# Editing a nanobody against a bacterial HEPN protein

The target is a bacterial HEPN domain-containing protein, possibly just one domain of it.

Target sequence: MLAQYRINQAYEALQEAELLFNNMMNPRSVINRLYYAMFYSVLALLVYEQYGSSKHKGVISYFNKRFIKEGIFPEKTAKVINKAFEMRIRGDYEEYSELTREEVQPFIEGAKDFVHTIEEHLKKFQLV

The binder is a 126-residue nanobody (VHH), numbered sequentially along its chain rather than by an antibody scheme.

Starting sequence: QVQLVESGGGLVQAGDSLRLSCAASGRIFSGDSMGWFRQALGKEREFVAVIQGYNNRTYYTDSVKGRFTISRDNAKNTVYLQMNSLKPEDTAVYYCARAGFLLESELPKPEKYDYWGQGTQVTVSS

In silico complex, binder last:
């Protein structure tokens, strides 16, 4: 139930990101929604782990250590969320930082692939 | 590997009802969109109805609103199209279609769907 709720949040965030992108909205808003889509899907994955923090850096670090370094998902999976997290943080404290549509556009498909990969894993093991 | 098997088509009279079924095989994801398109003789395939998995929202072409209802039975991995108050203009081959995650603006576009059923004929006589 909680894991499925998080997966649904992930897909909703993807829809919001592409709507923002297609309506020529601020690229920082788009990357933020794409990051959250991936982040929510990781939270779904972690429901079944003995890990209790929702702090972003901790969640990403645990995901990298538990699921990437141990070979459960390929390293390319980690790259998309790690880069999106970096782009999101840079925008938060660098008010005049220019993030372009061209920089964000590849993350639309990247986030879709990320969320799909997580859900495929959860369904394979009947956790959602 | 997804297969879609339609059933429920037939010959009926104007005003009748029919229910189409589409049984899907393989793993279905929360982001998937499943729906119905139709193609009348000599015309292009057109959007009829679609349901999205993660939010259960439904979308219809204007000409069928209020008459057709799409629904999904997750336990049977089956999508239904209940067609009420059928008109001769509804005569067509009805195709079940499935795609991964689609934006709302993409839902009516047949080129966005990866998997298609064989089609089932619906004929409505006056």
């Amino acid at each position: 139930m909680l894991a499925q709720y998080r997966i649904n949040q992930a897909y909703e965030a993807l829809q919001e990101a592409e709507l923002l992108f297609n309506n020529m909205m601020n690229p920082r808003s788009v990357i933020n929604r794409l990051y959250y889509a991936m982040f929510y899907s990781v939270l779904a994955l972690l429901v079944y782990e003995q890990y209790g923090s929702s702090k972003h850096k901790g969640v990403i670090s645990y995901f990298n250590k538990r699921f990437i370094k141990e070979g459960i998902f390929p390293e390319k999976t980690a790259k998309v969320i790690n880069k999106a997290f970096e782009m999101r943080i840079r925008g938060d404290y660098e008010e005049y930082s220019e993030l372009t549509r061209e920089e964000v556009q590849p993350f639309i498909e990247g986030a879709k692939d990320f969320v799909h990969t997580i859900e495929e894993h959860l369904k394979k093991f009947q956790l959602v | 590997q997804v297969q879609l098997v339609e059933s429920g088509g037939g010959l009926v009279q104007a005003g009748d009802s029919l229910r189409l079924s589409c049984a899907a095989s393989g793993r279905i994801f929360s982001g998937d969109s499943m729906g119905w398109f139709r193609q009348a003789l000599g015309k292009e395939r057109e959007f009829v109805a679609v349901i999205q998995g993660y939010n259960n929202r439904t979308y219809y072409t204007d000409s069928v609103k209020g008459r057709f209802t799409i629904s999904r039975d997750n336990a049977k991995n089956t999508v239904y199209l209940q067609m009420n108050s059928l008109k001769p203009e509804d005569t067509a081959v009805y195709y079940c279609a499935r795609a991964g995650f689609l934006l709302e603006s993409e839902l009516p576009k047949p080129e966005k769907y990866d998997y298609w059923g064989q089609g089932t004929q619906v004929t409505v006589s006056s």

The site is helical, spanning target residues Q4 to N22 and K112 to K123. All structures and outcomes here are computed, not measured, and real binding may differ.

Each variant is compared with its parent, the best design so far. Edited positions are the binder's, and the residues they touch are the target's.

## 1. Position 102

We begin with L to I at position 102, in CDR3, where leucine grazes Q15. What is the predicted verdict? Detrimental, so the parent stays.

Isoleucine finds no lasting contact and the pose shifts. Binder D32 gains a salt bridge to target K123, but binder R98 nears that same positive charge, and binder F29 leaves target H116 and E119. These changes may explain the loss.

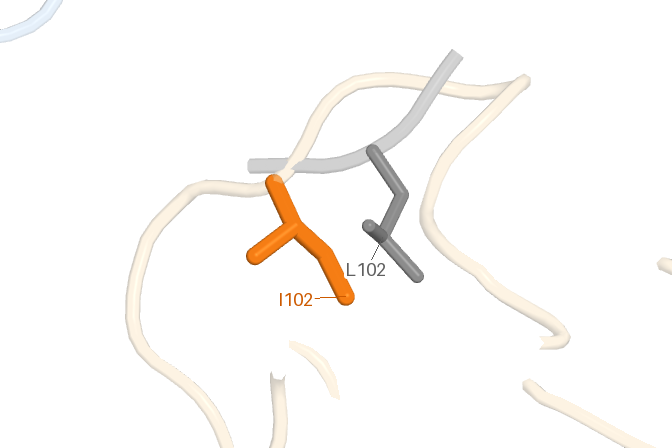
L to I at position 102, with the old side chain gray and the new one orange; no target residue, otherwise blue, is close enough to appear. Only one of the repeated predictions is pictured each time, with dashes for its possible hydrogen bonds; the discussion ignores those that don't recur across predictions.

## 2. Positions 54, 103 and 104

Take Y to F at position 54, L to R at 103 and E to S at 104. In CDR2, Y54 lies against N8, Y11 and E12 and hydrogen-bonds to Q15. L103 rests on Q15 and E18, while E104 brushes Q15. Is the modelled hold as good as before? No, it is far weaker, and the parent stays.

No reliable pose emerges. Arginine may fit poorly where leucine packed, but the edits cannot be separated.

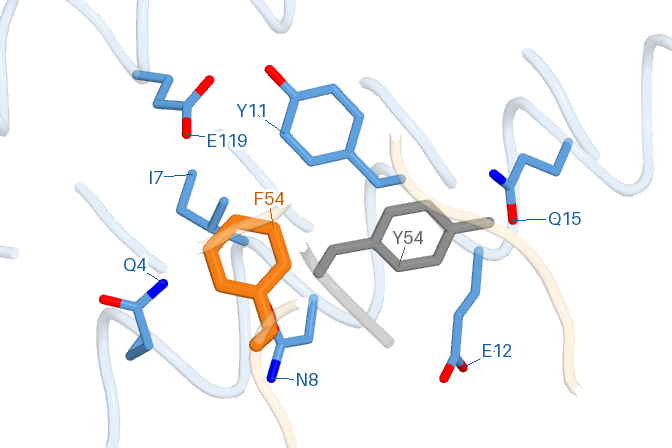
Y to F at position 54, with target N8, Y11, E12 and Q15.

## 3. Positions 53, 54 and 56

Now try G to L at position 53, Y to F at 54 and N to D at 56. Only Y54 has steady contacts, with N8, Y11, E12 and Q15. How does this rate for predicted binding? Beneficial, most likely, and it becomes the parent.

F54 packs against Y11, E12 and Q15, and binder Q52 gains a hydrogen bond to Q15, so the tyrosine hydroxyl seems dispensable. L53 and D56 make no stable contact but might shape the loop. No single edit can take the credit.

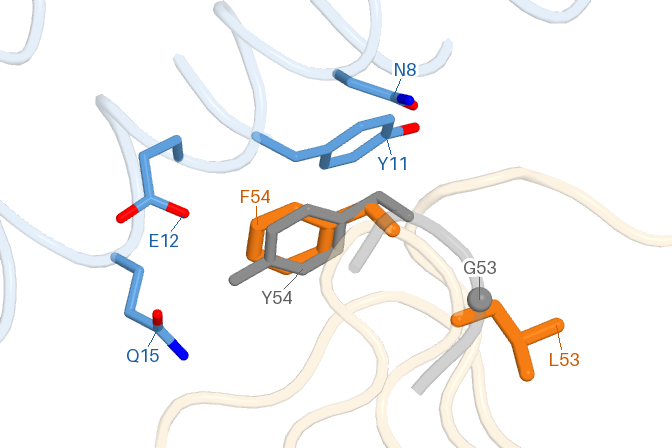
Y to F at position 54 and G to L at 53, with target N8, Y11, E12 and Q15.

## 4. Positions 27, 29 and 57

Consider R to L at position 27, F to Y at 29 and R to G at 57. In CDR1, R27 leans on K123, and F29 covers H116, E119, E120 and K123. R57 hydrogen-bonds to Q15. Would you expect a looser hold? No, it is predicted to be about the same, and the parent stays.

Y29 keeps phenylalanine's partners, while L27 and G57 lose touch. New contacts from binder L103 to target I108 and K112, and from binder S105 to target E18, may compensate.

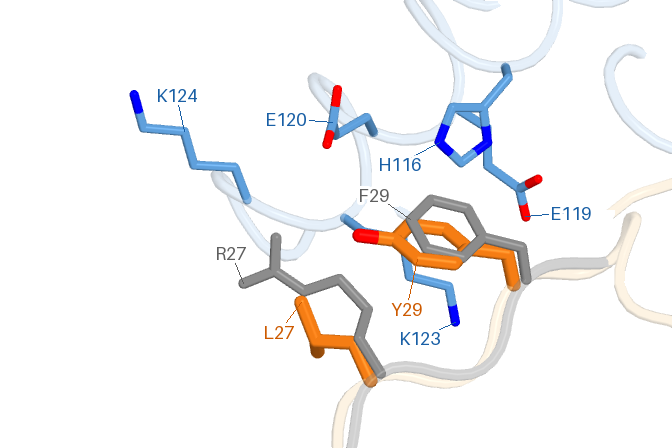
F to Y at position 29 and R to L at 27, with target H116, E119, E120, K123 and K124.

## 5. Positions 28, 55 and 104

Next come I to L at position 28, N to P at 55 and E to P at 104. I28 makes a backbone hydrogen bond to K123, N55 hydrogen-bonds to Q15, and E104 has no steady partner. What binding outcome is expected? Likely far poorer than the parent, which we keep.

The model cannot place this variant with confidence. Proline restricts the backbone and lacks an amide hydrogen, so it may distort either loop.

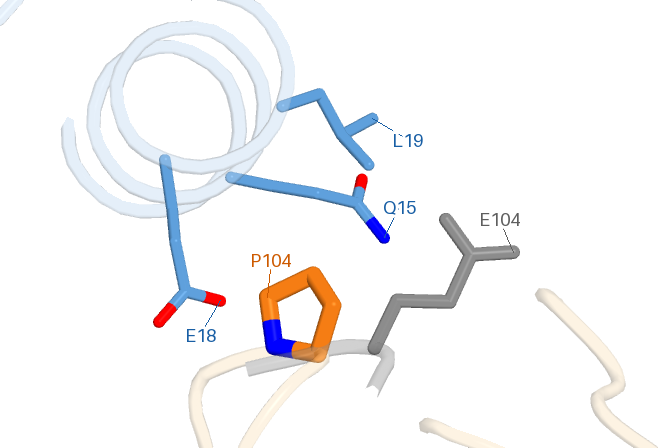
E to P at position 104, with target Q15, E18 and L19.

## 6. Position 57

Here the edit is R to E at position 57, where arginine hydrogen-bonds to Q15. Is it expected to enhance or reduce affinity? To reduce it greatly, so the parent stays.

No dependable pose is found. Glycine was tolerated here in variant 4, so losing arginine is probably not the whole story. More likely, glutamate is repelled by nearby target E12.

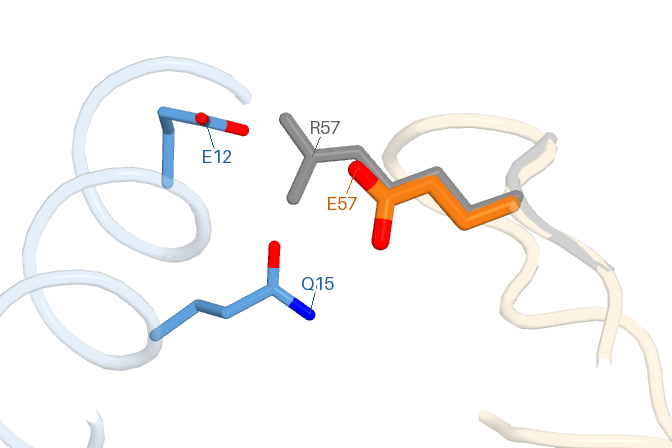
R to E at position 57, laid onto the parent's pose, with target E12 and Q15.

## 7. Positions 27, 28 and 101

Take R to L at position 27, I to R at 28 and F to L at 101. R27 and the backbone of I28 touch K123, while F101 nestles against Y11, L14, Q15 and K112. What is the computed verdict? Strongly detrimental, and we keep the parent.

The pose becomes uncertain. L27 was tolerated earlier, so suspicion falls on arginine near target K123 and K124, or on losing the broad ring at 101.

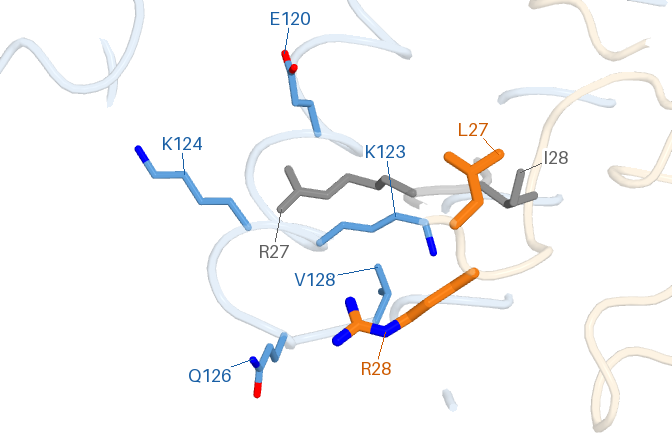
I to R at position 28 and R to L at 27, laid onto the parent's pose, with target E120, K123 and K124.

## 8. Positions 29, 54 and 103

Now try F to N at position 29, F to L at 54 and L to K at 103. F29 covers H116, E119, E120 and K123; F54 meets Y11, E12 and Q15; L103 rests on E18. Does the modelled binder hold on as well? No, far less well, so the parent remains.

No convincing pose appears. Too much nonpolar packing is probably lost, and lysine's possible attraction to E18 brings no rescue.

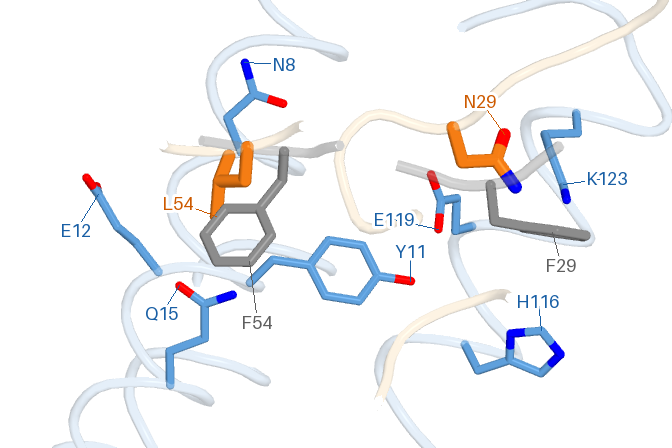
F to N at position 29 and F to L at 54, with target Y11, E12, Q15, H116, E119 and K123.

## 9. Positions 29, 30 and 105

Consider F to L at position 29, S to N at 30 and S to T at 105. F29 spans H116, E119, E120 and K123. S30 touches Y11 and hydrogen-bonds to Q4 and E119, while S105 has no regular partner. How does this rate for predicted binding? Neutral, most likely, and the parent stays.

L29 gives up only H116. N30 keeps a backbone bond to E119 and bonds to N8 instead of Q4, while T105 bonds to E18. Binder I28 loses its bond to target K123, and binder E106 pairs with target K112 but nears target E109. Gains and losses seem to cancel.

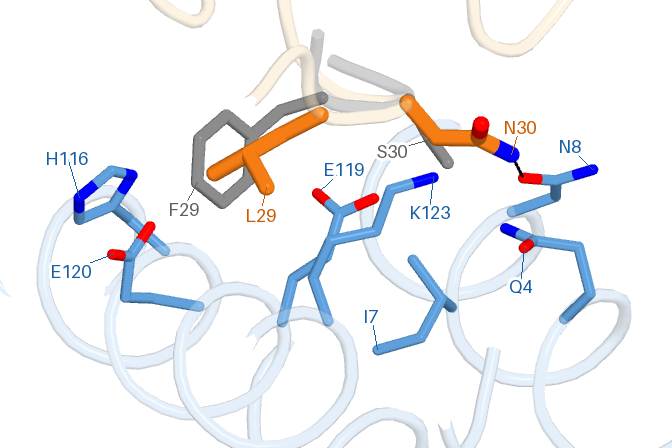
S to N at position 30 and F to L at 29, with target Q4, N8, H116, E119, E120 and K123.

## 10. Position 102

We return to L to I at position 102, where the current parent's leucine has no steady contact. Would you expect a looser hold? No, the predicted hold tightens, and this becomes the parent.

Isoleucine has no steady contact either, so contacts do not explain the gain. The contrast with variant 1 suggests that the edit's effect depends on the changed CDR2.

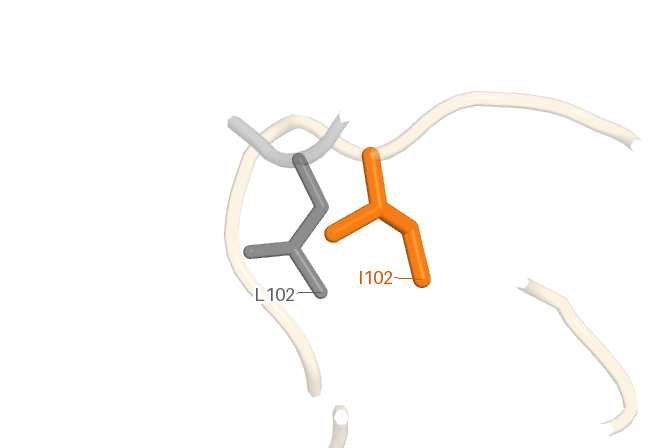
L to I at position 102, with no target residue near enough to draw.

## 11. Positions 54, 55 and 103

Next come F to L at position 54, N to L at 55 and L to S at 103. F54 lies along N8, Y11, E12 and Q15, with a backbone bond to N8. N55 skims E12 and Q15, and L103 packs against E18 and L19. What binding outcome is expected? Likely much poorer than the parent, which stays.

The model settles on no trustworthy pose. Smaller side chains at 54 and 103 plausibly leave the helix poorly covered.

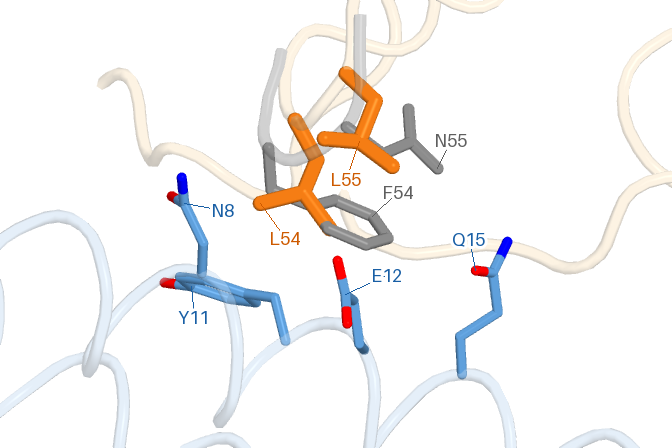
F to L at position 54 and N to L at 55, with target N8, Y11, E12 and Q15.

## 12. Positions 29, 30 and 31

Take F to L at position 29, S to H at 30 and G to L at 31. F29 rests on H116, E119 and E120; S30 meets Q4, Y11 and E119; G31 grazes Y11 and E119. Should predicted affinity rise or fall? It falls sharply, and we keep the parent.

No reliable pose results. L29 was tolerated in variant 9, so crowding at 30 or 31 is the likelier cause.

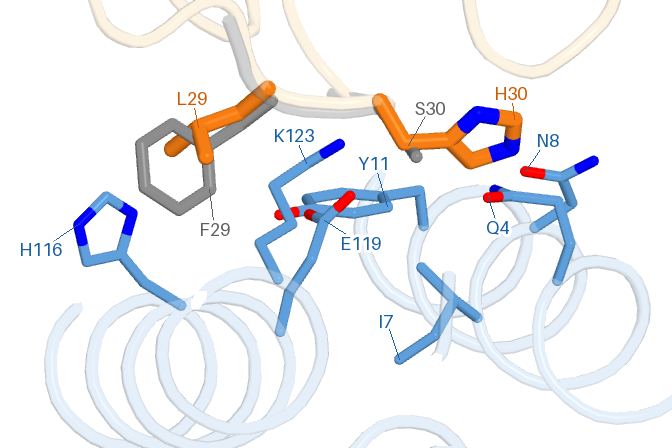
S to H at position 30 and F to L at 29, laid onto the parent's pose, with target Q4, Y11, H116 and E119.

## 13. Positions 29, 30 and 101

Now try F to E at position 29, S to G at 30 and F to L at 101. F29 packs against H116, E119 and E120; S30 bonds to Q4 and E119; F101 meets Y11, L14, Q15 and K112. What is the predicted verdict? Severely detrimental, so the parent stays.

The placement is uncertain. Glutamate may repel target E119 and E120, while the loss of serine's hydroxyl or the ring at 101 could add to the cost.

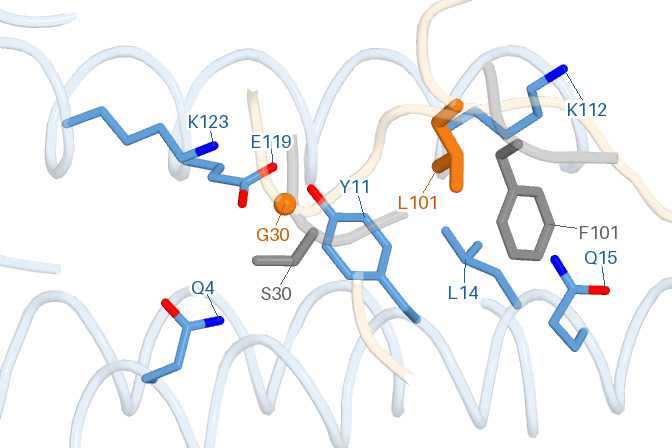
F to L at position 101 and S to G at 30, with target Q4, Y11, L14, Q15, K112 and E119.

## 14. Positions 54, 101 and 103

Consider F to S at position 54, F to Q at 101 and L to Y at 103. F54 covers N8, Y11, E12 and Q15; F101 covers Y11, L14, Q15 and K112; L103 covers E18 and L19. Is the modelled hold as good as before? No, it is much weaker, and the parent remains.

S54 hardly reaches the target, and binder Q52 loses its bond to Q15. Q101 bonds to the Y11 backbone but leaves L14 and K112. Y103 adds hydrogen bonds to N22 and the E18 backbone. These new bonds apparently cannot replace the lost aromatic packing.

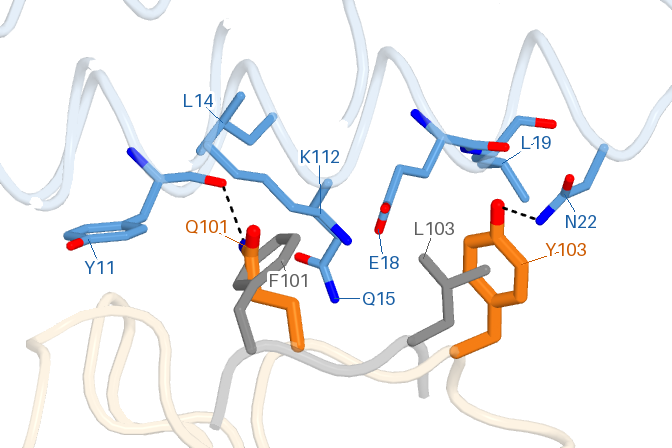
F to Q at position 101 and L to Y at 103, with target Y11, L14, Q15, E18, L19 and N22.

## 15. Positions 28, 55 and 101

Take I to T at position 28, N to S at 55 and F to Y at 101. The I28 backbone bonds to K123, N55 brushes E12 and Q15, and F101 sits against Y11, L14, Q15 and K112. How does this rate for predicted binding? Very harmful, most likely, so the parent stays.

T28 keeps the backbone bond, and S55 still grazes E12. Y101 packs against Y11, L14 and K112 and bonds to the Q15 backbone. Such similar contacts do not explain the drop.

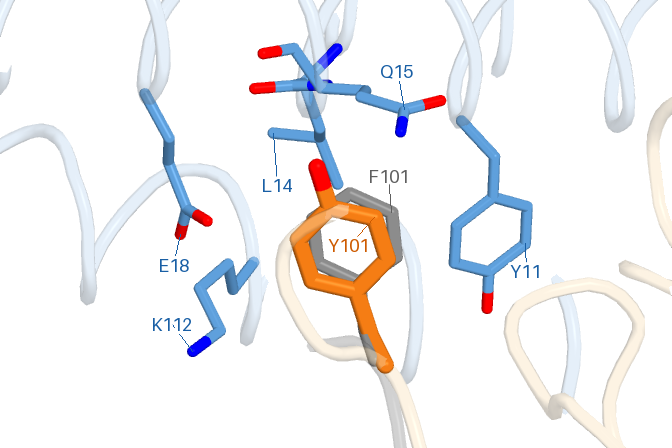
F to Y at position 101, with target Y11, L14, Q15, E18 and K112.

## What this target wants

The best design is variant 10, carrying G to L at position 53, Y to F at 54, N to D at 56 and L to I at 102. It is predicted to bind far better than the start, with a confidently modelled interface.

Final sequence: QVQLVESGGGLVQAGDSLRLSCAASGRIFSGDSMGWFRQALGKEREFVAVIQLFNDRTYYTDSVKGRFTISRDNAKNTVYLQMNSLKPEDTAVYYCARAGFILESELPKPEKYDYWGQGTQVTVSS

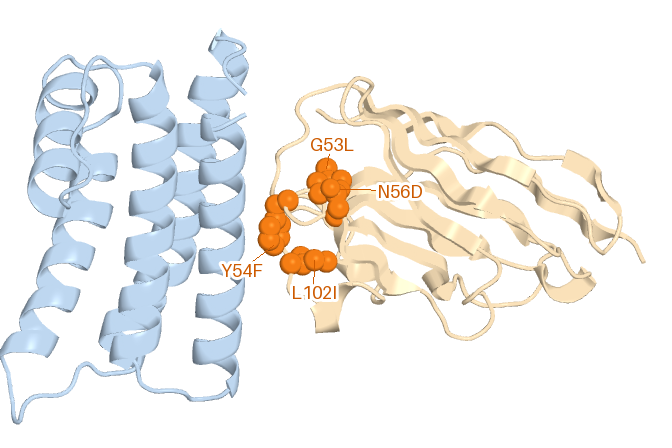
The final complex, with the target pale blue, the binder pale orange and the side chains that differ from the start as orange spheres.

The predictions favor nonpolar side chains laid along the target's helices. That means phenylalanine at binder position 54 over N8, Y11, E12 and Q15, phenylalanine at 101 against Y11, L14, Q15 and K112, and leucine at 103 on E18 and L19. Position 29, over H116, E119 and E120, suits phenylalanine but appears to tolerate tyrosine or leucine.

Polar contacts complete the modelled interface. A small polar residue at 30 bonds to Q4 and E119, the backbone at 28 to K123, and glutamine at 52 to Q15. Arginine at 57 forms a salt bridge with E12.

The clearest thing the predictions disfavor is glutamate at 57. With less certainty, since these edits came in groups, they also disfavor losing the ring at 54, replacing F101 or L103, polar or acidic residues at 29, bulk at 30 and 31, and proline at 55 or 104.